# Substitutions in a minibinder against thioredoxin domain 2

The target was thioredoxin domain 2 from Prochlorococcus.

Target sequence: MKRLLITLLAFLTFPNVYSSHLNNQRKFIVTSESTKESIELAKYLKNNGVVKYSAYWCPNCLNQSELFGKQAYSELNVVECARDSLDSQTQLCIDKKIKGFPTWEINGRLILGVLSLKELSKLTGFKN

Starting binder sequence: DEYEKALEIFVGDYEYQRTMLKNRRYRRRLRRLYRRTLRAGTLEALEEGLEEMKEIMREYFAQ

Modelled complex:
């Protein structure tokens, strides 16, 4: 009852407060299409324990995701570091000492920055 | 409690994200927001402060 009334007031009285309370919607939208190769790479990266540490508000994180496209990106193991996302794993990001985004973890090594699909393939041994 | 949850999120994001700012100007800007937000002491201030903190971080990382 109390939570319902607050939600209704927030909806009626505060522009964009509704979007602030939709934590599972706090993800950037990937718009580009994937190729068959990018999907295969993304699956390979996940199967080999590669992790992308990401924040939904970070422009370079979006740039990275657009290199994969929406289908391939959905195959990746992505850790959300922004605490205001419901799906966040912020403590993992802190424990791993992630200090910028995106950061790739490949074989225990942390690599800061946007990496091309070619670079990711080379770093992980992915071959078509 | 919504206020306490929002406070935990805001404080946690501040403490973590300030460690990423290597620029003194951005660190001071984030600290001023933090102090101002906590001084206001309302749920609305915390929600607005979270959005403003994200804007500061986006600006810093867009350079």
């Amino acid at each position: 009852m109390k939570r319902l009334l607050i939600t209704l007031l927030a909806f009626l009285t505060f522009p964009n407060v509704y979007s602030s309370h939709l934590n599972n919607q706090r993800k950037f939208i990937v718009t580009s299409e994937s190729t068959k190769e990018s999907i295969e790479l993304a699956k390979y990266l996940k199967n080999n324990g590669v992790v992308k540490y990401s924040a939904y508000w970070c422009p370079n994180c979006l740039n990275q995701s657009e290199l994969f496209g929406k289908q391939a990106y959905s195959e990746l193991n992505v850790v959300e570091c922004a605490r205001d996302s419901l799906d966040s794993q912020t403590q993992l990001c802190i424990d791993k000492k992630i200090k910028g985004f995106p950061t790739w973890e490949i074989n225990g090594r942390l690599i800061l920055g946007v990496l091309s699909l070619k670079e990711l393939s080379k770093l992980t041994g992915f071959k078509n | 409690d919504e206020y306490e949850k929002a406070l935990e999120i805001f404080v946690g994001d501040y403490e973590y994200q300030r460690t990423m700012l290597k620029n003194r100007r951005y660190r001071r800007r984030l600290r001023r927001l933090y102090r101002r937000t906590l001084r206001a002491g309302t749920l609305e201030a915390l929600e607005e402060g979270l959005e403003e903190m994200k804007e500061i971080m986006r600006e810093y990382f867009a350079q």

All structures and binding effects here were computed by a model rather than measured.

## G to E at position 12

The binder's G12, in helix 1, only grazed target R83. Changing it to E brought a large predicted gain in binding, and this variant became the parent sequence. E12 packed against R83 and formed a salt bridge with it, while binder D13 gained a hydrogen bond to the backbone of target D84. Charge pairing probably helped, as may replacing glycine, which favors helices poorly.

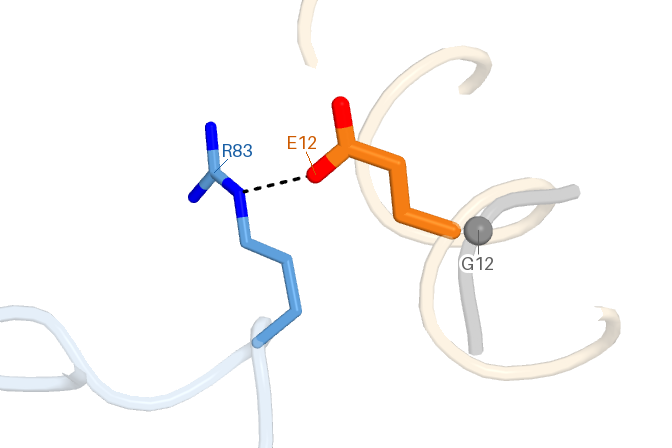
G to E at position 12 near target R83, with the old residue gray, the new one orange and target residues blue. Throughout, dashed lines are the polar contacts of just the one model drawn; only those that persist from model to model count as bonds in the text.

## L to R at position 43 and L to M at position 50

In helix 3, L43 had no lasting target contact, while L50 rested against target D84. According to the model, the pair likely diminished binding. R43 found no partner, and M50 scarcely reached D84. Looser packing may have been responsible, but the two effects could not be separated.

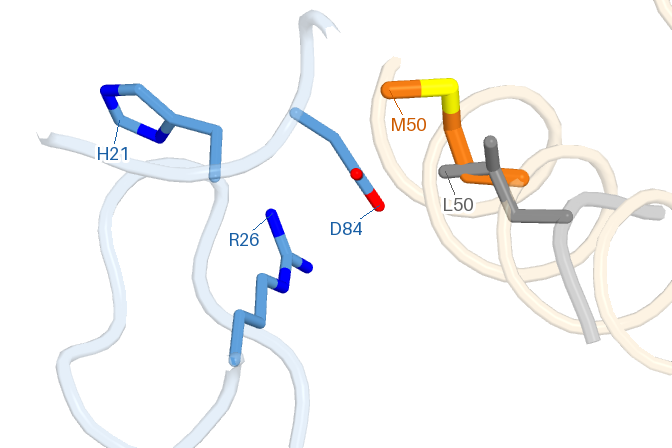
L to M at position 50, with target H21, R26 and D84.

## E to S at position 2 and R to K at position 58

Binder E2 made no stable contact, whereas R58, in helix 3, lay against target W57 and hydrogen-bonded to its backbone. Compared with the parent sequence, predicted binding was far worse. The binder shifted, and K58 kept the packing without the hydrogen bond. Arginine's broad guanidinium group may matter here, although S2 could also have contributed.

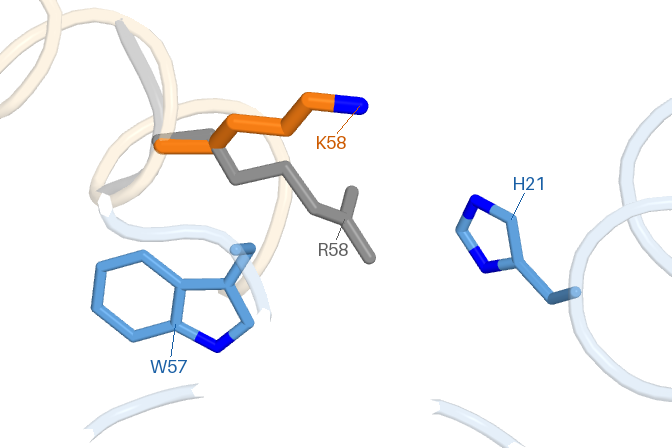
R to K at position 58 with target H21 and W57, the old binder laid onto the new pose.

## D to N at position 13

D13, in helix 1, packed on target R83 and hydrogen-bonded to the backbones of R83 and D84, despite sharing D84's charge. With N in its place, engagement was predicted to be greatly impaired. N13 kept the R83 contacts but lost the bond to D84. A carboxylate can accept hydrogen bonds on both oxygens, which probably outweighed the nearby repulsion.

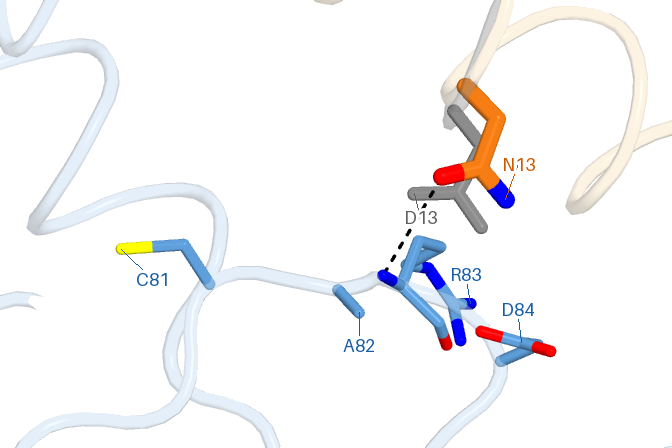
D to N at position 13, with target C81, A82, R83 and D84.

## Q to Y at position 17

Binder Q17, in helix 1, lay against target W57. Given Y here, the model expected improved binding, and the substitution was carried forward. Y17 kept the packing and added a hydrogen bond to W57. A ring with a polar tip plausibly suited tryptophan, which is itself aromatic and able to hydrogen-bond.

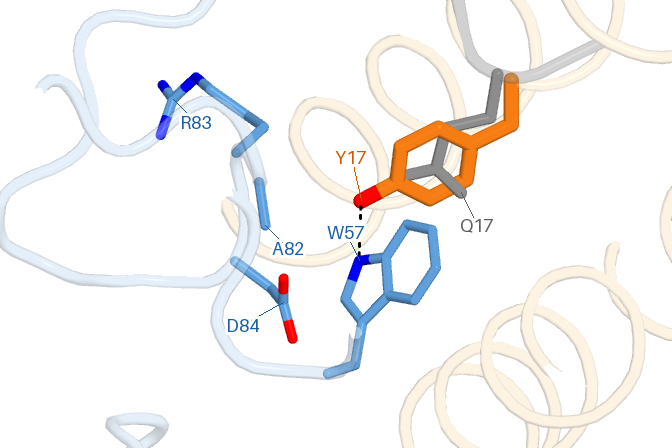
Q to Y at position 17, with target W57, A82, R83 and D84.

## L to I at position 50

Binder L50 packed against target D84. Against the parent sequence, I here lost heavily in predicted binding. I50 only brushed D84, and binder D13 lost its backbone hydrogen bonds to target R83 and D84. Like methionine earlier, isoleucine failed to reproduce leucine's contact, suggesting that shape mattered beyond hydrophobicity.

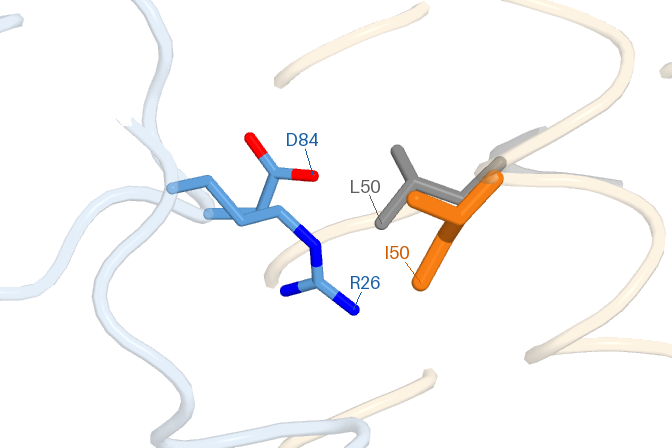
L to I at position 50, with target R26 and D84.

## M to Y at position 20

M20, in helix 1, nestled against target K99 and F101. Replacing it with Y caused a large predicted impairment. Y20 touched the same residues, but the binder moved, and its I9 and E12 lost their packing on target R83. The rigid ring may have been too bulky for the original arrangement.

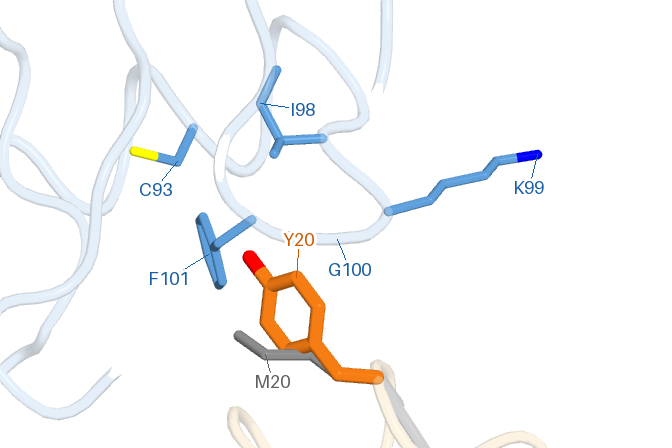
M to Y at position 20 with target C93 and I98 through F101, the old binder laid onto the new pose.

## M to E at position 20

Binder M20 offered a nonpolar surface to target K99 and F101. The model indicated that E here likely diminished binding severely. It could not place the variant with confidence, so no new contacts could be read. A charge against F101 was presumably costly, even with K99 nearby.

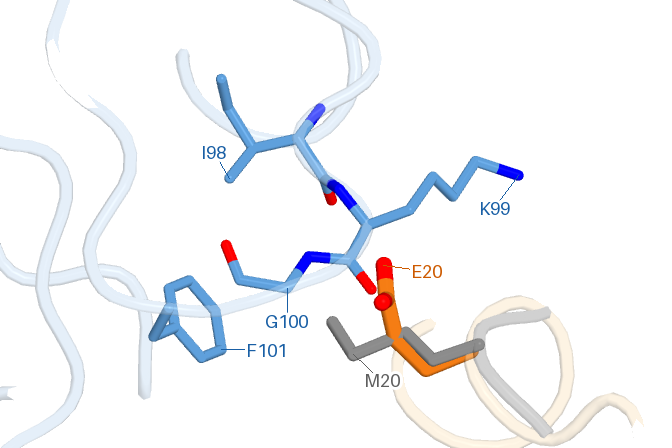
M to E at position 20 with target I98 through F101, the variant laid onto the earlier design's pose.

## L to S at position 50 and F to M at position 61

In helix 3, L50 touched target D84, and F61 sat against target W57 and G100. Predicted binding came out worse than for the parent sequence. S50 made no lasting contact, M61 touched W57 and F101, and binder E12 lost its salt bridge to target R83. Shortening one side chain or removing the other's ring could each have weakened packing.

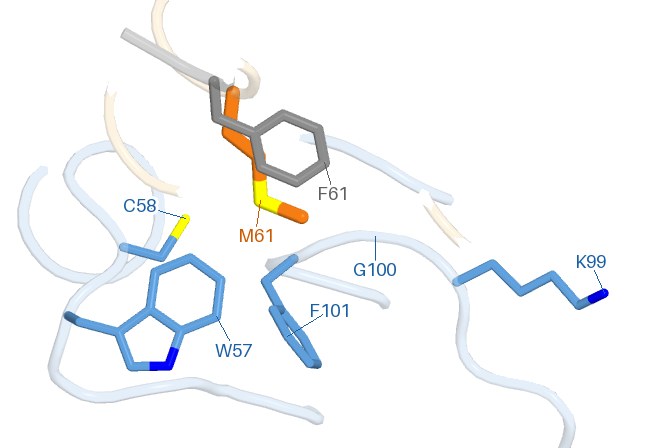
F to M at position 61, with target W57, C58, K99, G100 and F101.

## M to Y at position 57

The binder's M57, in helix 3, packed on the target's W57. If the binder took on Y here, engagement was expected to suffer badly. Y57 still touched W57, but binder D13 lost its packing on target R83 and both backbone hydrogen bonds. The larger ring may have disturbed how the helices sat on the target.

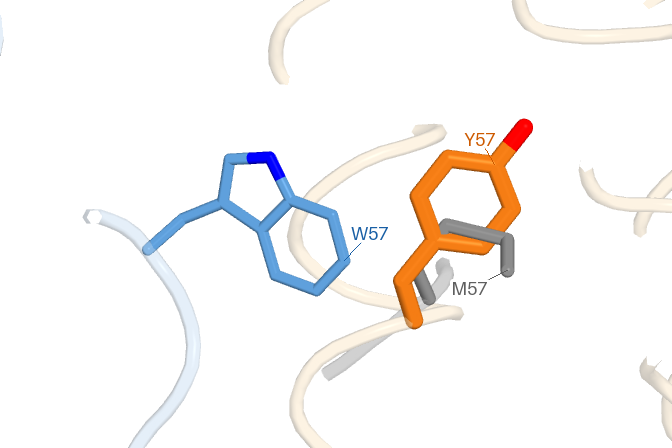
M to Y at position 57, with target W57.

## M to L at position 20

Binder M20 contacted target K99 and F101. Given L, the model expected essentially unaltered binding, and the parent sequence was kept. L20 packed on both residues. Taken with the Y and E variants, this suggested a preference for a medium-sized nonpolar side chain.

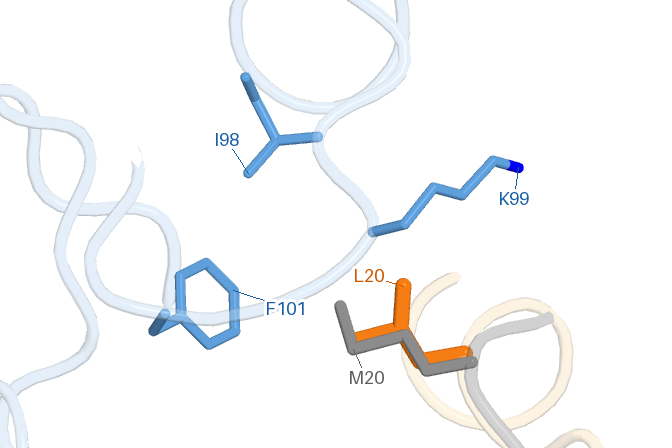
M to L at position 20, with target I98, K99 and F101.

## E to A at position 51

E51, in helix 3, made only glancing contact with target R26. Against the parent sequence, A here was predicted to lose by a wide margin. A51 had no stable contact, and binder D13 exchanged its backbone hydrogen bonds for a salt bridge with target R83. The slight original contact did not explain so large an effect.

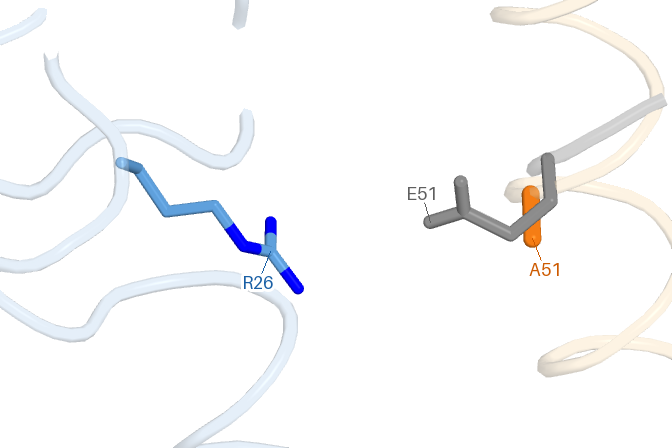
E to A at position 51, with target R26.

## Y to W at position 16

Y16, in helix 1, packed on target T90, C93, I94 and F101 and hydrogen-bonded to the backbone of I98. Changing it to W led to a steep predicted loss of binding. W16 kept these contacts except T90, but the binder shifted and its E12 no longer packed on target R83. The site probably fitted tyrosine too closely to accept a larger ring without rearrangement.

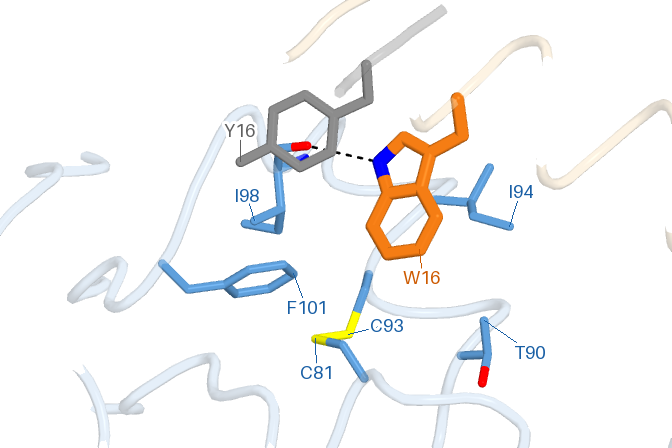
Y to W at position 16, with target C81, T90, C93, I94, I98 and F101.

## M to S at position 57

Binder M57 leaned on target W57. By the model's account, S here likely reduced binding sharply, and no reliable placement emerged. Serine was presumably too short and polar to cover tryptophan. Since tyrosine had also fared poorly, methionine's intermediate size and flexibility seemed to suit the site.

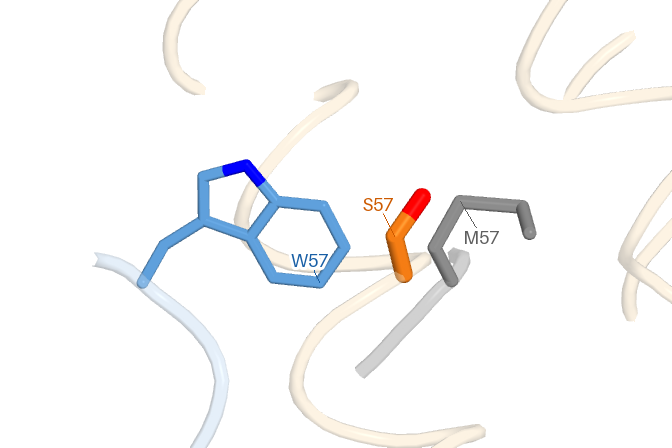
M to S at position 57, with target W57.

## K to E at position 5 and K to M at position 54

K5, in helix 1, had no stable target contact. K54, in helix 3, packed on target W57, hydrogen-bonded to Y56 and formed a salt bridge with D84, but lay near the like-charged R26. Predicted binding was better than for the parent sequence, and both substitutions were carried forward.

E5 remained out of contact, while M54 packed on target W57, A82 and D84. The binder shifted, bringing its A6 against target V17 and its I9 and F10 to target Y18, as I9 and E12 gave up packing on R83. Nonpolar packing and relief of repulsion may have outweighed the lost polar bonds, though neither substitution was tested alone.

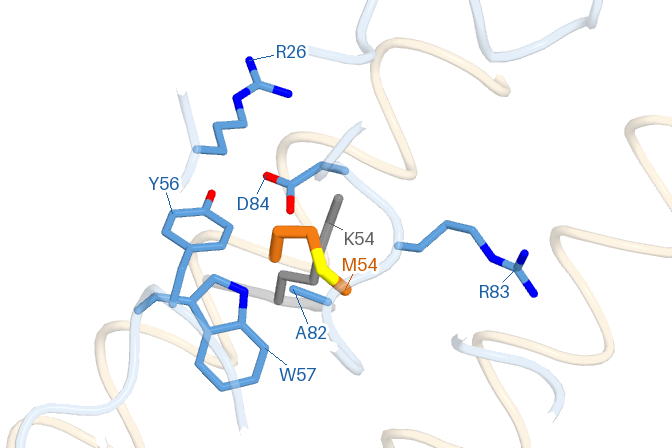
K to M at position 54, with target R26, Y56, W57, A82, R83 and D84.

## R to Y at position 58

In the new parent sequence, R58 packed on target W57 and hydrogen-bonded to Y56. With Y substituted, engagement was predicted to be much weaker. Y58 retained only the packing, and the binder moved, losing the A6, I9 and F10 contacts with target V17 and Y18. As with lysine, packing without arginine's hydrogen bond appeared insufficient.

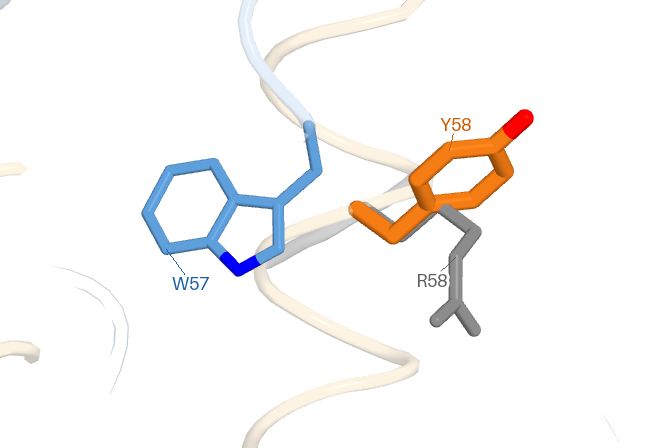
R to Y at position 58 with target W57, the old binder laid onto the new pose.

## L to Y at position 43

Binder L43 now rested on target V17. Given Y, the model expected about the same binding, so the parent sequence stayed. Y43 kept the packing and added a hydrogen bond to V17's backbone, but binder A6 lost V17 and binder E47 lost its hydrogen bond to target H21. The gains and losses may have cancelled.

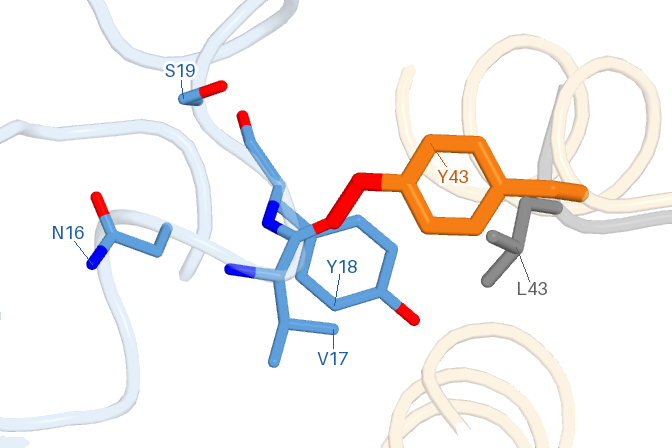
L to Y at position 43, with target N16, V17, Y18 and S19.

## Y to Q at position 16 and L to F at position 43

Binder Y16 packed on target T90, C93, I94 and I98 and bonded to the I98 backbone, while L43 touched target V17. Against the parent sequence, the pair lost heavily in predicted binding, leaving the binder's position uncertain. Position 43 had tolerated a ring, so losing Y16's packing was the likelier cause, though it was not isolated.

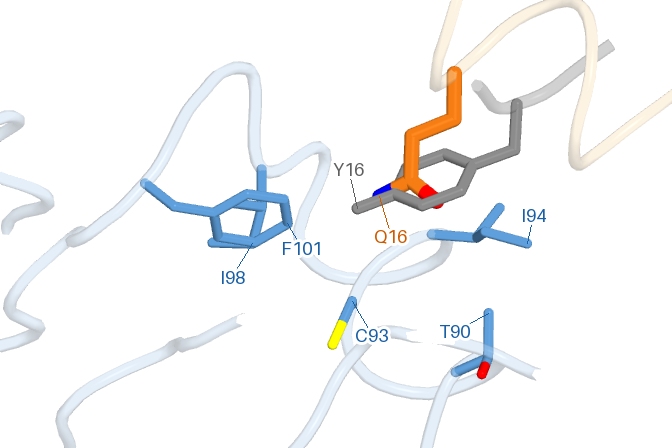
Y to Q at position 16, with target T90, C93, I94, I98 and F101.

## The final design

The best design combined K to E at position 5, G to E at position 12, Q to Y at position 17 and K to M at position 54. Its interface was modelled with confidence, and its predicted binding far exceeded that of the start.

Final sequence: DEYEEALEIFVEDYEYYRTMLKNRRYRRRLRRLYRRTLRAGTLEALEEGLEEMMEIMREYFAQ

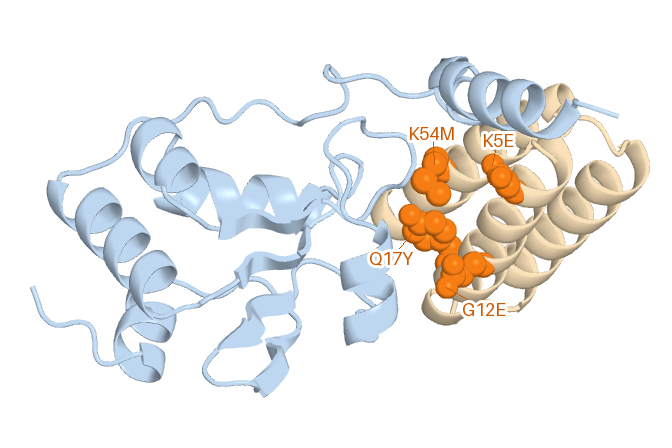
The final complex, with the target pale blue, the binder pale orange and side chains that differ from the start as orange spheres.

## What this target wants from a binder

In helix 1, the predictions favored Y16 against target T90, C93, I94 and I98, and M or L at position 20 against target K99 and F101. They also favored E12, D13 and Y17, although their partners changed along the way. In the final model, E12 packed on target I94, D13 formed the salt bridge with R83, and Y17 hydrogen-bonded to the backbones of C81 and R83.

In helix 3, the favored designs surrounded target W57 with nonpolar M54, M57 and F61 and with R58, which also hydrogen-bonded to target Y56. The support for M54 and F61 came only from paired substitutions. Leucine suited position 50, finally against target Y18 and R83, while binder E47 and E51 hydrogen-bonded to target H21. Position 43 accepted L or Y.

The predictions disfavored larger rings at binder positions 16, 20 and 57, E at 20, S at 57, Y at 58 and removal of the acid at 13 or 51. Even seemingly conservative substitutions, such as D to N at position 13 and L to I at position 50, carried large predicted costs.